# Mutating a helical minibinder against a bacterial glutaredoxin domain-containing protein

The surface covered by the binder ran across a helix, a strand region and neighbouring loops of the target, a bacterial glutaredoxin domain-containing protein. It combined hydrophobic side chains with several negatively charged aspartates. The binder was a helical protein of 87 residues.

Target sequence: MNANHELALYYRPTCPFCIKVLDFIDRKSVTIPLIDISLDRDAAATLIEVGGKQQVPCLFIDGKPLYESSDIISWIDEHLCR

Starting binder sequence: SLSLLELMREQARILRKMRKFRIHYYLMITIIQYMEKGEAEKALRAVLEWAGMWLEALEEEAKSGSPAAEEAVENLKRLRDEAKALQ

Predicted starting complex, target first:
């Protein structure tokens, strides 16, 4: 549970960069709400509408999108793993 | 008999033992979260959409003598059957 931030990781199972993020959070035993945009059309629409593009992985942090798997991993490591 | 959520959680526990199936594990975790949020219809649709392909992969792994894969096959069949019954 991530009490300091409202988080949602938007991903697609066929995306290698998404899997890299998922592998990282699994290794670190971090729990983040997951949204599979291939299964959830409303979530896919939200990603475009709020994030500006249907690009994954995307970590929403308090409603603001963070793209790029390396940046997402760095943020998680800094804020949830320390 | 186990509830649908308990079968999903059991599937995730078994899948986690097998690095080869980590993508299936992440998908199961997502499905469990949908159930926990009260989005059961979305969770059921996901199980029914993926179960056939998941079973094929797990059955192939079980042929190599993996006890975890055998356990995952058995549990996934129960999960699929329960999901079909609730459809």
């Amino acid at each position: 549970m991530n009490a300091n931030h409202e988080l949602a990781l938007y991903y697609r199972p066929t995306c290698p960069f998404c899997i890299k993020v998922l592998d990282f959070i699994d290794r670190k035993s971090v729990t983040i709400p997951l949204i599979d945009i291939s299964l959830d059309r409303d979530a896919a629409a939200t990603l475009i509408e709020v994030g500006g593009k249907q690009q994954v992985p995307c970590l929403f942090i308090d409603g603001k999108p963070l793209y790029e798997s390396s940046d997402i991993i760095s943020w998680i490591d800094e804020h949830l793993c320390r | 008999s186990l509830s649908l959520l308990e079968l999903m959680r059991e599937q995730a526990r078994i899948l986690r033992k097998m690095r080869k199936f980590r993508i299936h594990y992440y998908l199961m975790i997502t499905i469990i979260q949908y159930m926990e949020k009260g989005e059961a219809e979305k969770a059921l649709r996901a199980v029914l959409e993926w179960a056939g392909m998941w079973l094929e992969a797990l059955e192939e792994e079980a042929k190599s003598g993996s006890p975890a894969a055998e356990e995952a096959v058995e549990n996934l069949k129960r999960l699929r059957d329960e999901a079909k019954a609730l459809q």

All structures and outcomes described here were computed, and none was measured.

At the start, the binder's second helix supplied most of the contacts, reaching from Asp23 and Asp26 on the target's helix to Tyr11 and Leu34 on its strands. The binder's third helix met the target's loop at Leu39 and Asp40, and its first helix added a salt bridge. Each step below began from the best design so far.

## Step 1: Q33W

Relative to the starting design, Q33W gave a poorer predicted binder. Gln33, on the binder's second helix, had packed against target Pro33 and Leu34 and hydrogen-bonded to the Leu34 backbone. The variant could not be placed reliably, but a bulky indole plausibly failed to replace an amide suited to pairing with backbone. Gln33 was kept.

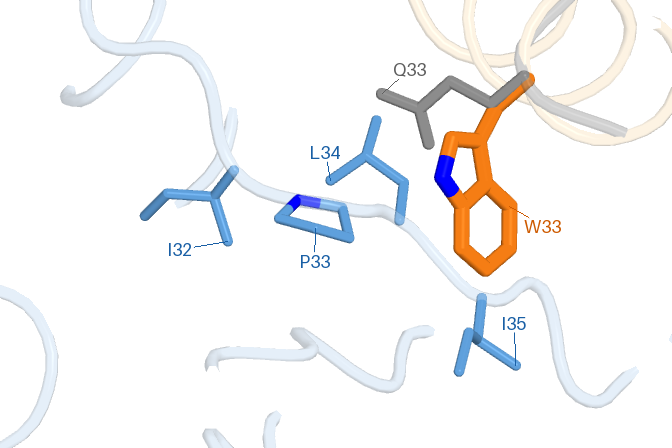
Q33W overlaid on the earlier pose, with the old side chain in gray, the new one in orange and target Ile32, Pro33, Leu34 and Ile35 in blue. In every panel, a dashed line is a polar contact in that particular model; the text follows the consensus of the predictions, so the two can differ.

## Step 2: Y34L

The predicted consequence of Y34L was weakened binding. Tyr34, on the binder's second helix, had only brushed target Leu34, Ile35, Asp36 and Asp40. Such light contacts did not explain the loss, and the variant's position on the target was uncertain. The tyrosine stayed.

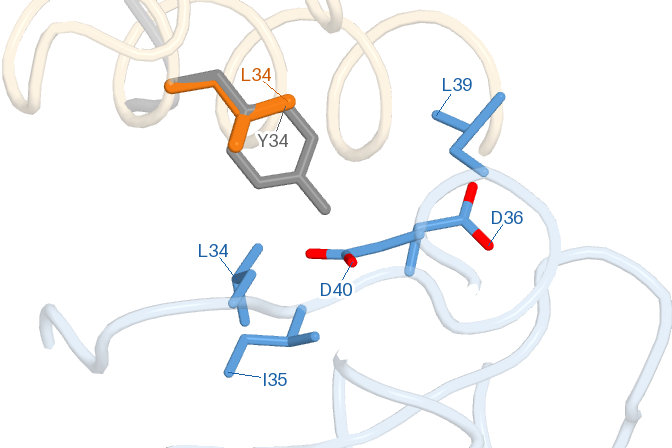
Y34L overlaid on the earlier pose, near target Leu34, Asp36 and Asp40.

## Step 3: E49K

The E49K variant was predicted to bind far more tightly than the starting design. On the binder's third helix, Glu49 had grazed target Leu39, whereas Lys49 grazed Ser38. Elsewhere, binder Tyr26 gained packing against target Ile19 and lost a hydrogen bond to the Asp23 backbone.

These small shifts hardly accounted for so large a gain. Charge offered a likelier explanation: with target Asp36 and Asp40 flanking this stretch, exchanging a negative side chain for a positive one could turn repulsion into attraction without close contact. E49K was carried forward.

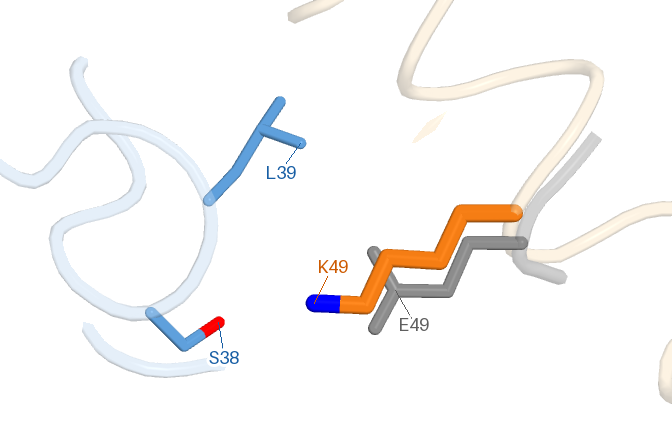
E49K beside target Ser38 and Leu39.

## Step 4: T30Y and Y34V

Together, T30Y and Y34V greatly reduced modelled engagement of the target. On the binder's second helix, Thr30 had hydrogen-bonded to target Tyr11 and packed against Leu34, while binder Tyr34 had come to rest on target Leu39. No dependable arrangement emerged for the variant. A large ring at position 30 may have crowded the interface, but the two effects could not be separated, and both mutations were dropped.

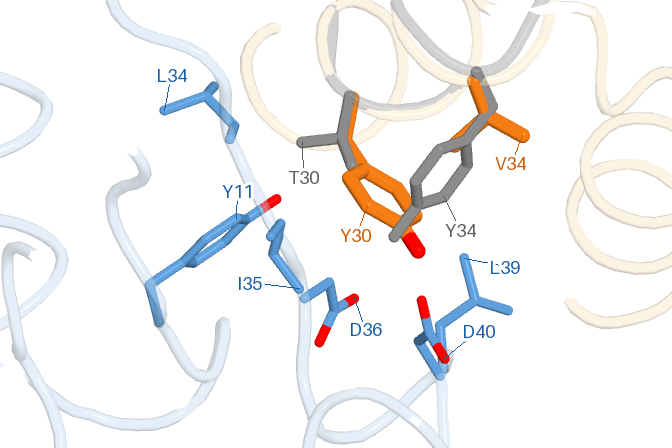
T30Y and Y34V overlaid on the earlier pose, near target Tyr11, Leu34 and Leu39.

## Step 5: Y26F

Compared with the best design so far, Y26F made a much poorer predicted binder. Tyr26, on the binder's second helix, had lain against target Ile19, Leu22, Asp23 and Asp26 and hydrogen-bonded to Asp23. Phenylalanine, which lacks the hydroxyl, lost that bond and the Ile19 contact. Binder Arg22 and Ile23 gained contacts with target Asp26 and Pro13, respectively, without making up the difference. The hydroxyl appeared to matter in this setting, and Tyr26 was retained.

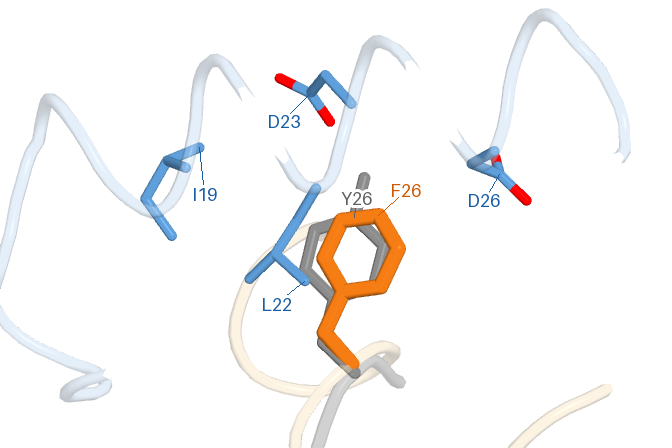
Y26F beside target Ile19, Leu22, Asp23 and Asp26.

## Step 6: K42T

The computed result of K42T was greatly weakened binding. Lys42, on the binder's third helix, had packed against target Asp40 and formed a salt bridge with it. The variant had no well-defined placement; short, uncharged threonine probably could supply neither interaction. It was discarded.

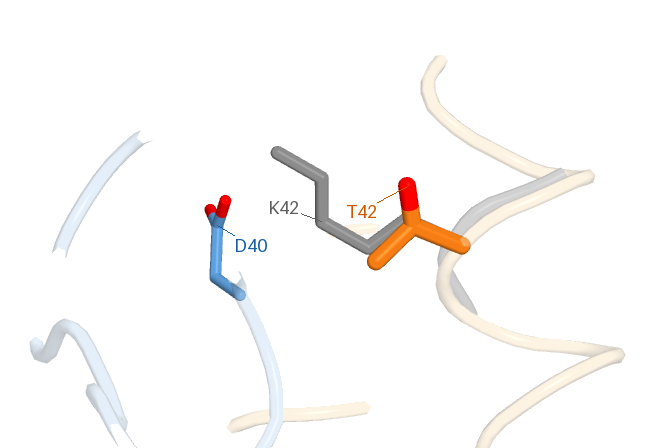
K42T beside target Asp40.

## Step 7: K42Q

The K42Q variant was expected to bind far less tightly than the best design so far. Its complex was likewise uncertain. Glutamine reaches farther than threonine but cannot form a salt bridge with target Asp40, so length and polarity alone seemed insufficient. The binder kept Lys42.

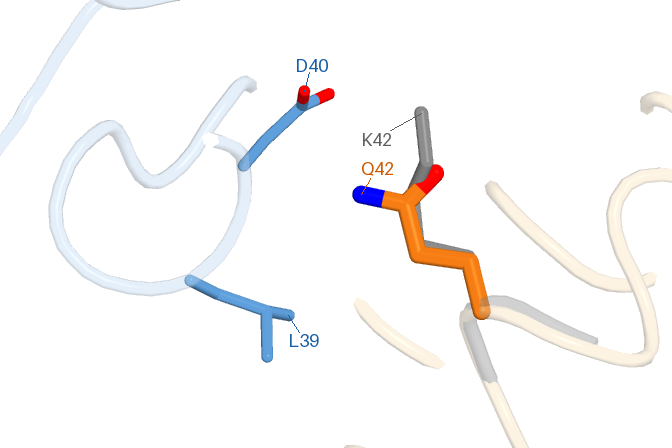
K42Q overlaid on the earlier pose, near target Leu39 and Asp40.

## Step 8: Y26L

With Y26L, predicted engagement fell sharply. The variant could not be positioned with confidence. Leucine lacks both the flat ring that had covered the target's helix and the hydroxyl available to target Asp23, and either loss may have contributed. The mutation was set aside.

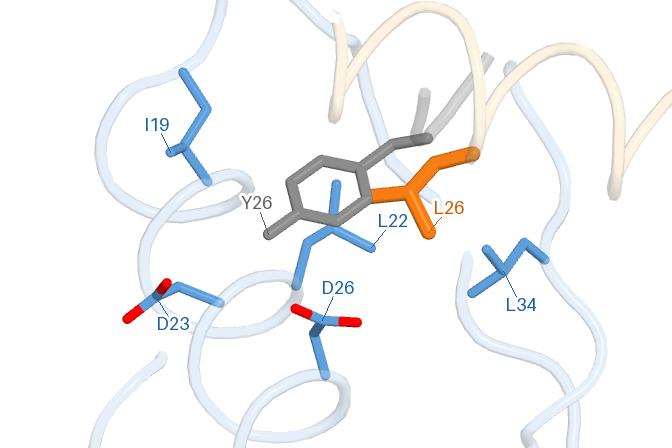
Y26L among target Ile19, Leu22, Asp23, Asp26 and Leu34.

## Step 9: L27Q

Relative to the best design so far, L27Q produced a far better predicted binder. Gln27, on the binder's second helix, preserved leucine's packing against target Pro13. Around it, binder Thr30 gained packing against target Tyr11, binder Trp50 reached target Pro13, and binder Tyr34 hydrogen-bonded to the backbone of target Asp36. An amide may have suited this partly polar patch better than a hydrocarbon, allowing its neighbours to settle. L27Q was carried forward with E49K.

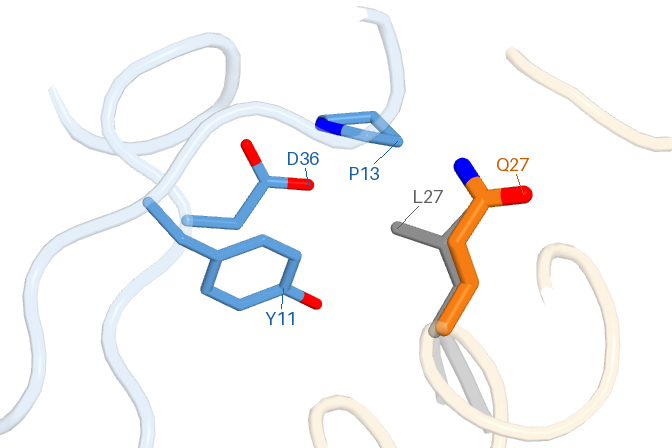
L27Q beside target Tyr11, Pro13 and Asp36.

## Step 10: Y26T and Y34T

Combining Y26T and Y34T led to much weaker predicted binding. Binder Tyr26 had covered the target's helix, and binder Tyr34 had bonded to the backbone of target Asp36. Threonine was probably too short for either role, although no reliable complex was obtained and neither mutation was tested alone. Both tyrosines stayed.

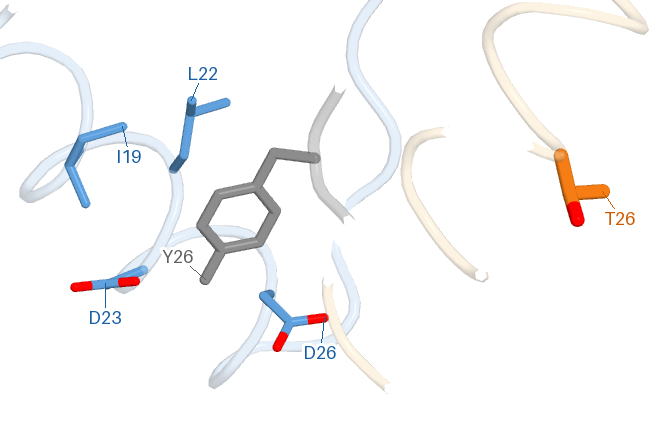
Y26T overlaid on the earlier pose, near target Ile19, Leu22, Asp23 and Asp26.

## Step 11: R22L and Y34W

The variant carrying R22L and Y34W was modelled as binding far less tightly. Leucine removed the charge with which Arg22, on the binder's second helix, had paired with target Asp23. Tryptophan replaced the tyrosine bonded to the backbone of target Asp36. Either could have been costly, and the variant's placement was unresolved. Neither was kept.

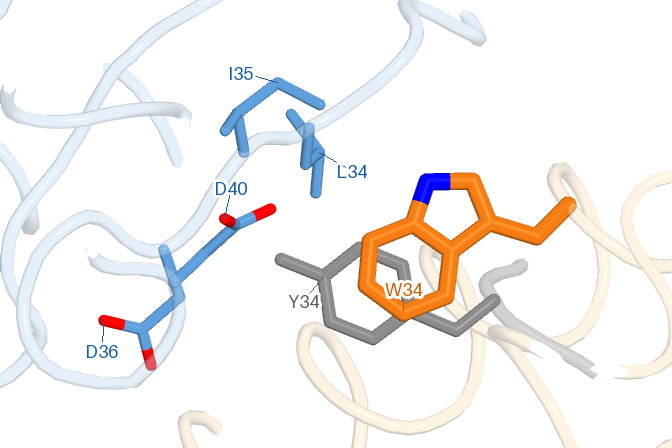
Y34W beside target Leu34, Ile35, Asp36 and Asp40.

## Step 12: P67S

After P67S, computed engagement was comparable to that of the best design so far. Neither proline nor serine at this site on the binder's fourth helix made a lasting contact with the target, consistent with the neutral result. Pro67 remained.

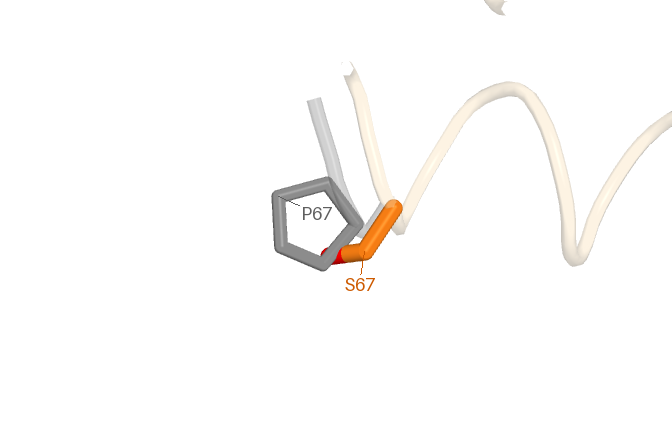
P67S, with no target residue close enough to be drawn.

## Step 13: Y26F

In the design now containing Gln27, Y26F gave a far poorer predicted binder. The ring again lost its contact with target Ile19 and the hydrogen bond to Asp23. Its backbone gained a hydrogen bond to target Tyr11, and binder Trp50 shifted from target Pro13 to Leu39, but these adjustments apparently did not replace the hydroxyl. The mutation was not adopted.

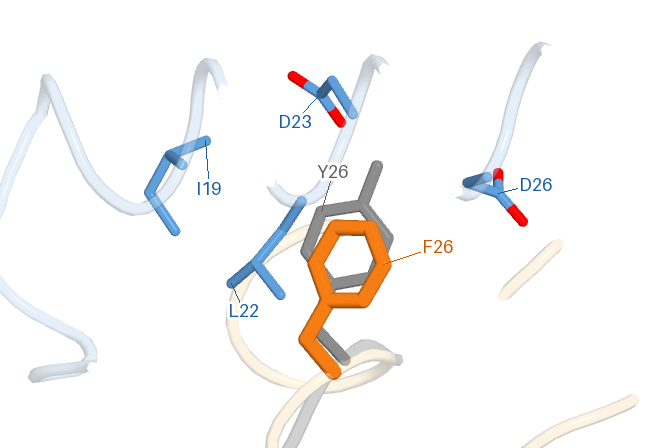
Y26F with target Ile19, Leu22, Asp23 and Asp26.

## Step 14: R22H

The predicted consequence of R22H was a large loss of binding. Histidine formed a hydrogen bond to target Asp23 in place of arginine's packing and salt bridge, and binder Tyr26 also stopped packing against that aspartate. Because histidine is shorter and mostly neutral, the result suggested a need for reach and positive charge. Arg22 was retained.

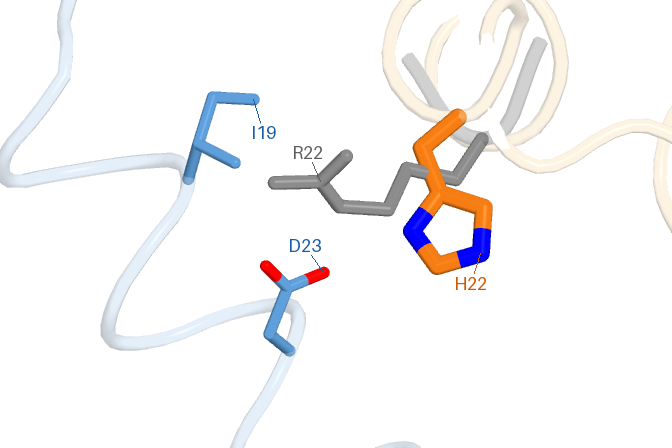
R22H beside target Ile19 and Asp23.

## Step 15: M53L

The M53L variant was expected to bind about as tightly as the best design so far. This exchange of hydrophobic residues lay on the binder's third helix, where neither touched the target consistently. Met53 stayed.

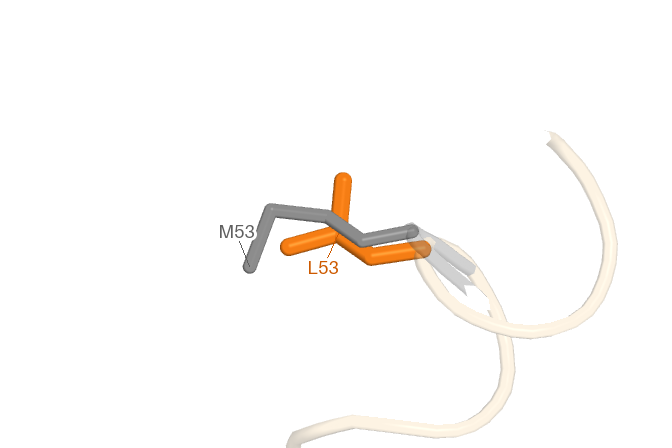
M53L, with no target residue near enough to appear.

## Step 16: R16E

R16E reduced modelled engagement of the target. Arg16, on the binder's first helix, had formed a salt bridge with target Asp26, whereas glutamate made no persistent contact. Reversing the charge removed an attraction and may have added repulsion. The arginine was kept.

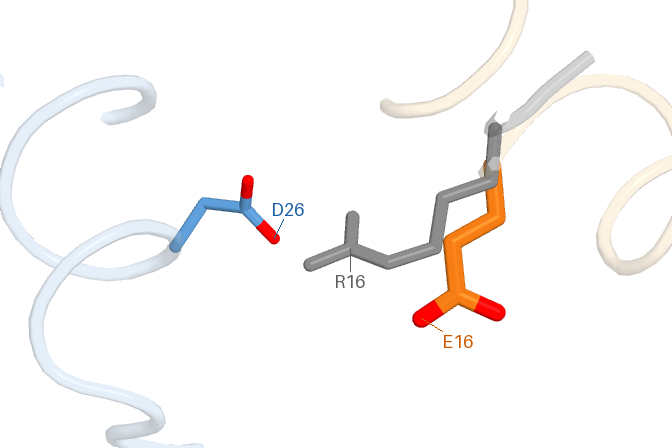
R16E beside target Asp26.

## Step 17: K42Y

Relative to the best design so far, K42Y gave a roughly equivalent predicted binder. Tyrosine gave up the salt bridge but still packed against target Asp40, and it hydrogen-bonded to target Asp42. Binder Tyr34 gained packing and a hydrogen bond with target Asp40, while binder Lys49 lost a bond to the backbone of target Ser38.

A positive charge at position 42 thus seemed replaceable when other contacts compensated, as they presumably had not with threonine or glutamine. With no clear gain, Lys42 remained.

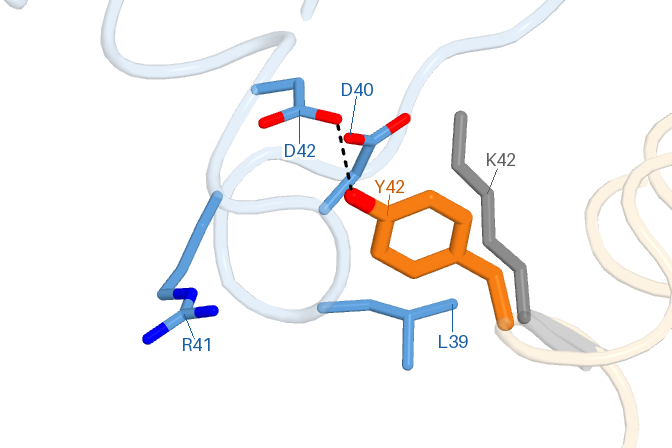
K42Y beside target Leu39, Asp40, Arg41 and Asp42.

## Step 18: I23G

The computed consequence of I23G was strengthened binding. Ile23, on the binder's second helix, had packed against target Ile19, whereas glycine only skimmed Ile19 and Pro13. Binder Arg22 now packed against target Ile19 instead of Asp23 and gained a salt bridge to Asp26, which also accepted a hydrogen bond from binder Tyr25. Binder Thr30 lost its packing against target Tyr11, and binder Tyr34 its bond to target Asp36.

Glycine usually destabilizes a helix, but removing the branched side chain may have let neighbouring residues fit the target better. I23G was carried forward.

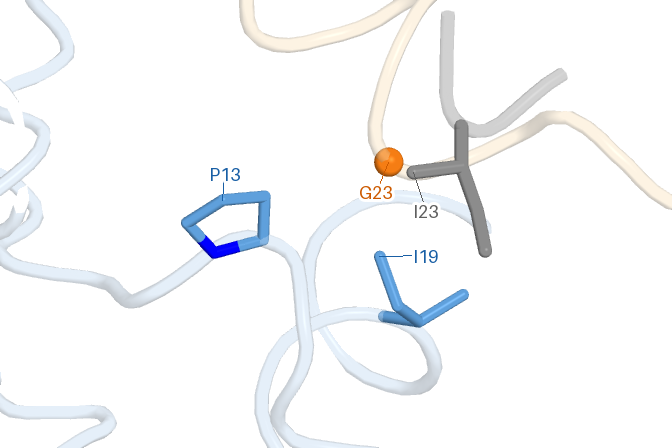
I23G beside target Pro13 and Ile19.

## Step 19: Y26F and W50V

The variant carrying Y26F and W50V was predicted to bind more tightly than the best design so far. Binder Phe26 kept a backbone hydrogen bond to target Tyr11 and packing against Tyr11, Leu22 and Asp26, but lost the Ile19 contact and hydrogen bonds to Leu22 and Asp23. On the binder's third helix, Val50 packed against target Leu39 as tryptophan had, and binder Lys49 replaced binder Tyr34 against that leucine.

Y26F alone had twice been strongly unfavorable. Gly23 may have changed what position 26 required, or W50V may have outweighed a continuing cost; no variant distinguished these possibilities. Both mutations were kept.

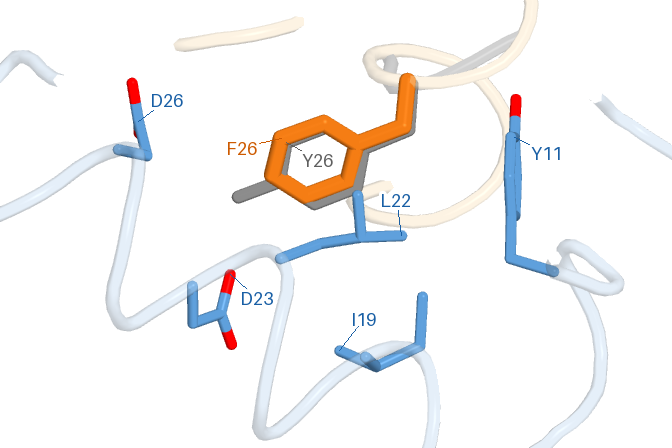
Y26F among target Tyr11, Ile19, Leu22, Asp23 and Asp26.

## The design with I23G, Y26F, L27Q, E49K and W50V

The best design overall carried these five mutations and was predicted to bind far better than the start, with a confidently modelled interface.

Final binder sequence: SLSLLELMREQARILRKMRKFRGHYFQMITIIQYMEKGEAEKALRAVLKVAGMWLEALEEEAKSGSPAAEEAVENLKRLRDEAKALQ

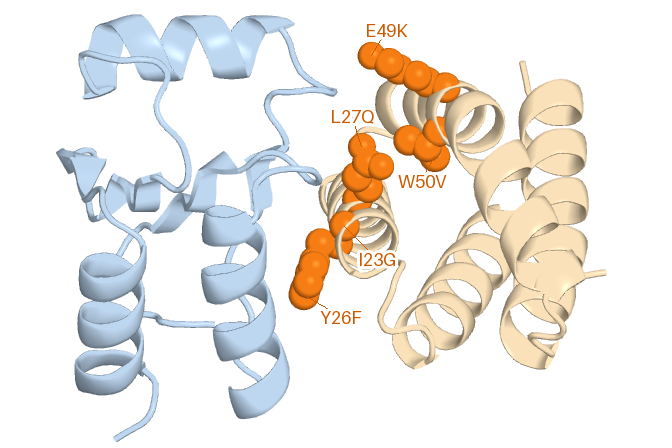
The whole final complex, with the target in pale blue, the binder in pale orange and side chains that differ from the start as orange spheres.

## What the predictions favored

The predictions favored a second helix that combined packing with hydrogen bonds. An aromatic residue at binder position 26 covered target Tyr11, Leu22 and Asp26. Binder Gln27 lay against target Pro13 and bonded to Asp36, the small Thr30 bonded to target Tyr11, and binder Gln33 paired with the target's backbone at Ile32 and Leu34. Hydrophobic support came from binder Ile29 against target Leu34, and from binder Ile31 and Val50 against target Leu39. At binder position 23, glycine was preferred to isoleucine.

Around this centre, the acidic surface favored positive charge: binder Arg16 and Arg22 facing the aspartates of the target's helix, and Lys42 and Lys49 facing its loop, with tyrosine tolerated at 42. The changes to avoid were glutamate at binder positions 16 or 49, histidine at 22, a nonaromatic residue at 26, tryptophan at 33, leucine at 34, and threonine or glutamine at 42. Tyrosine was preferred at 26 in every direct comparison, and phenylalanine appeared in an improved design only alongside Gly23 and Val50.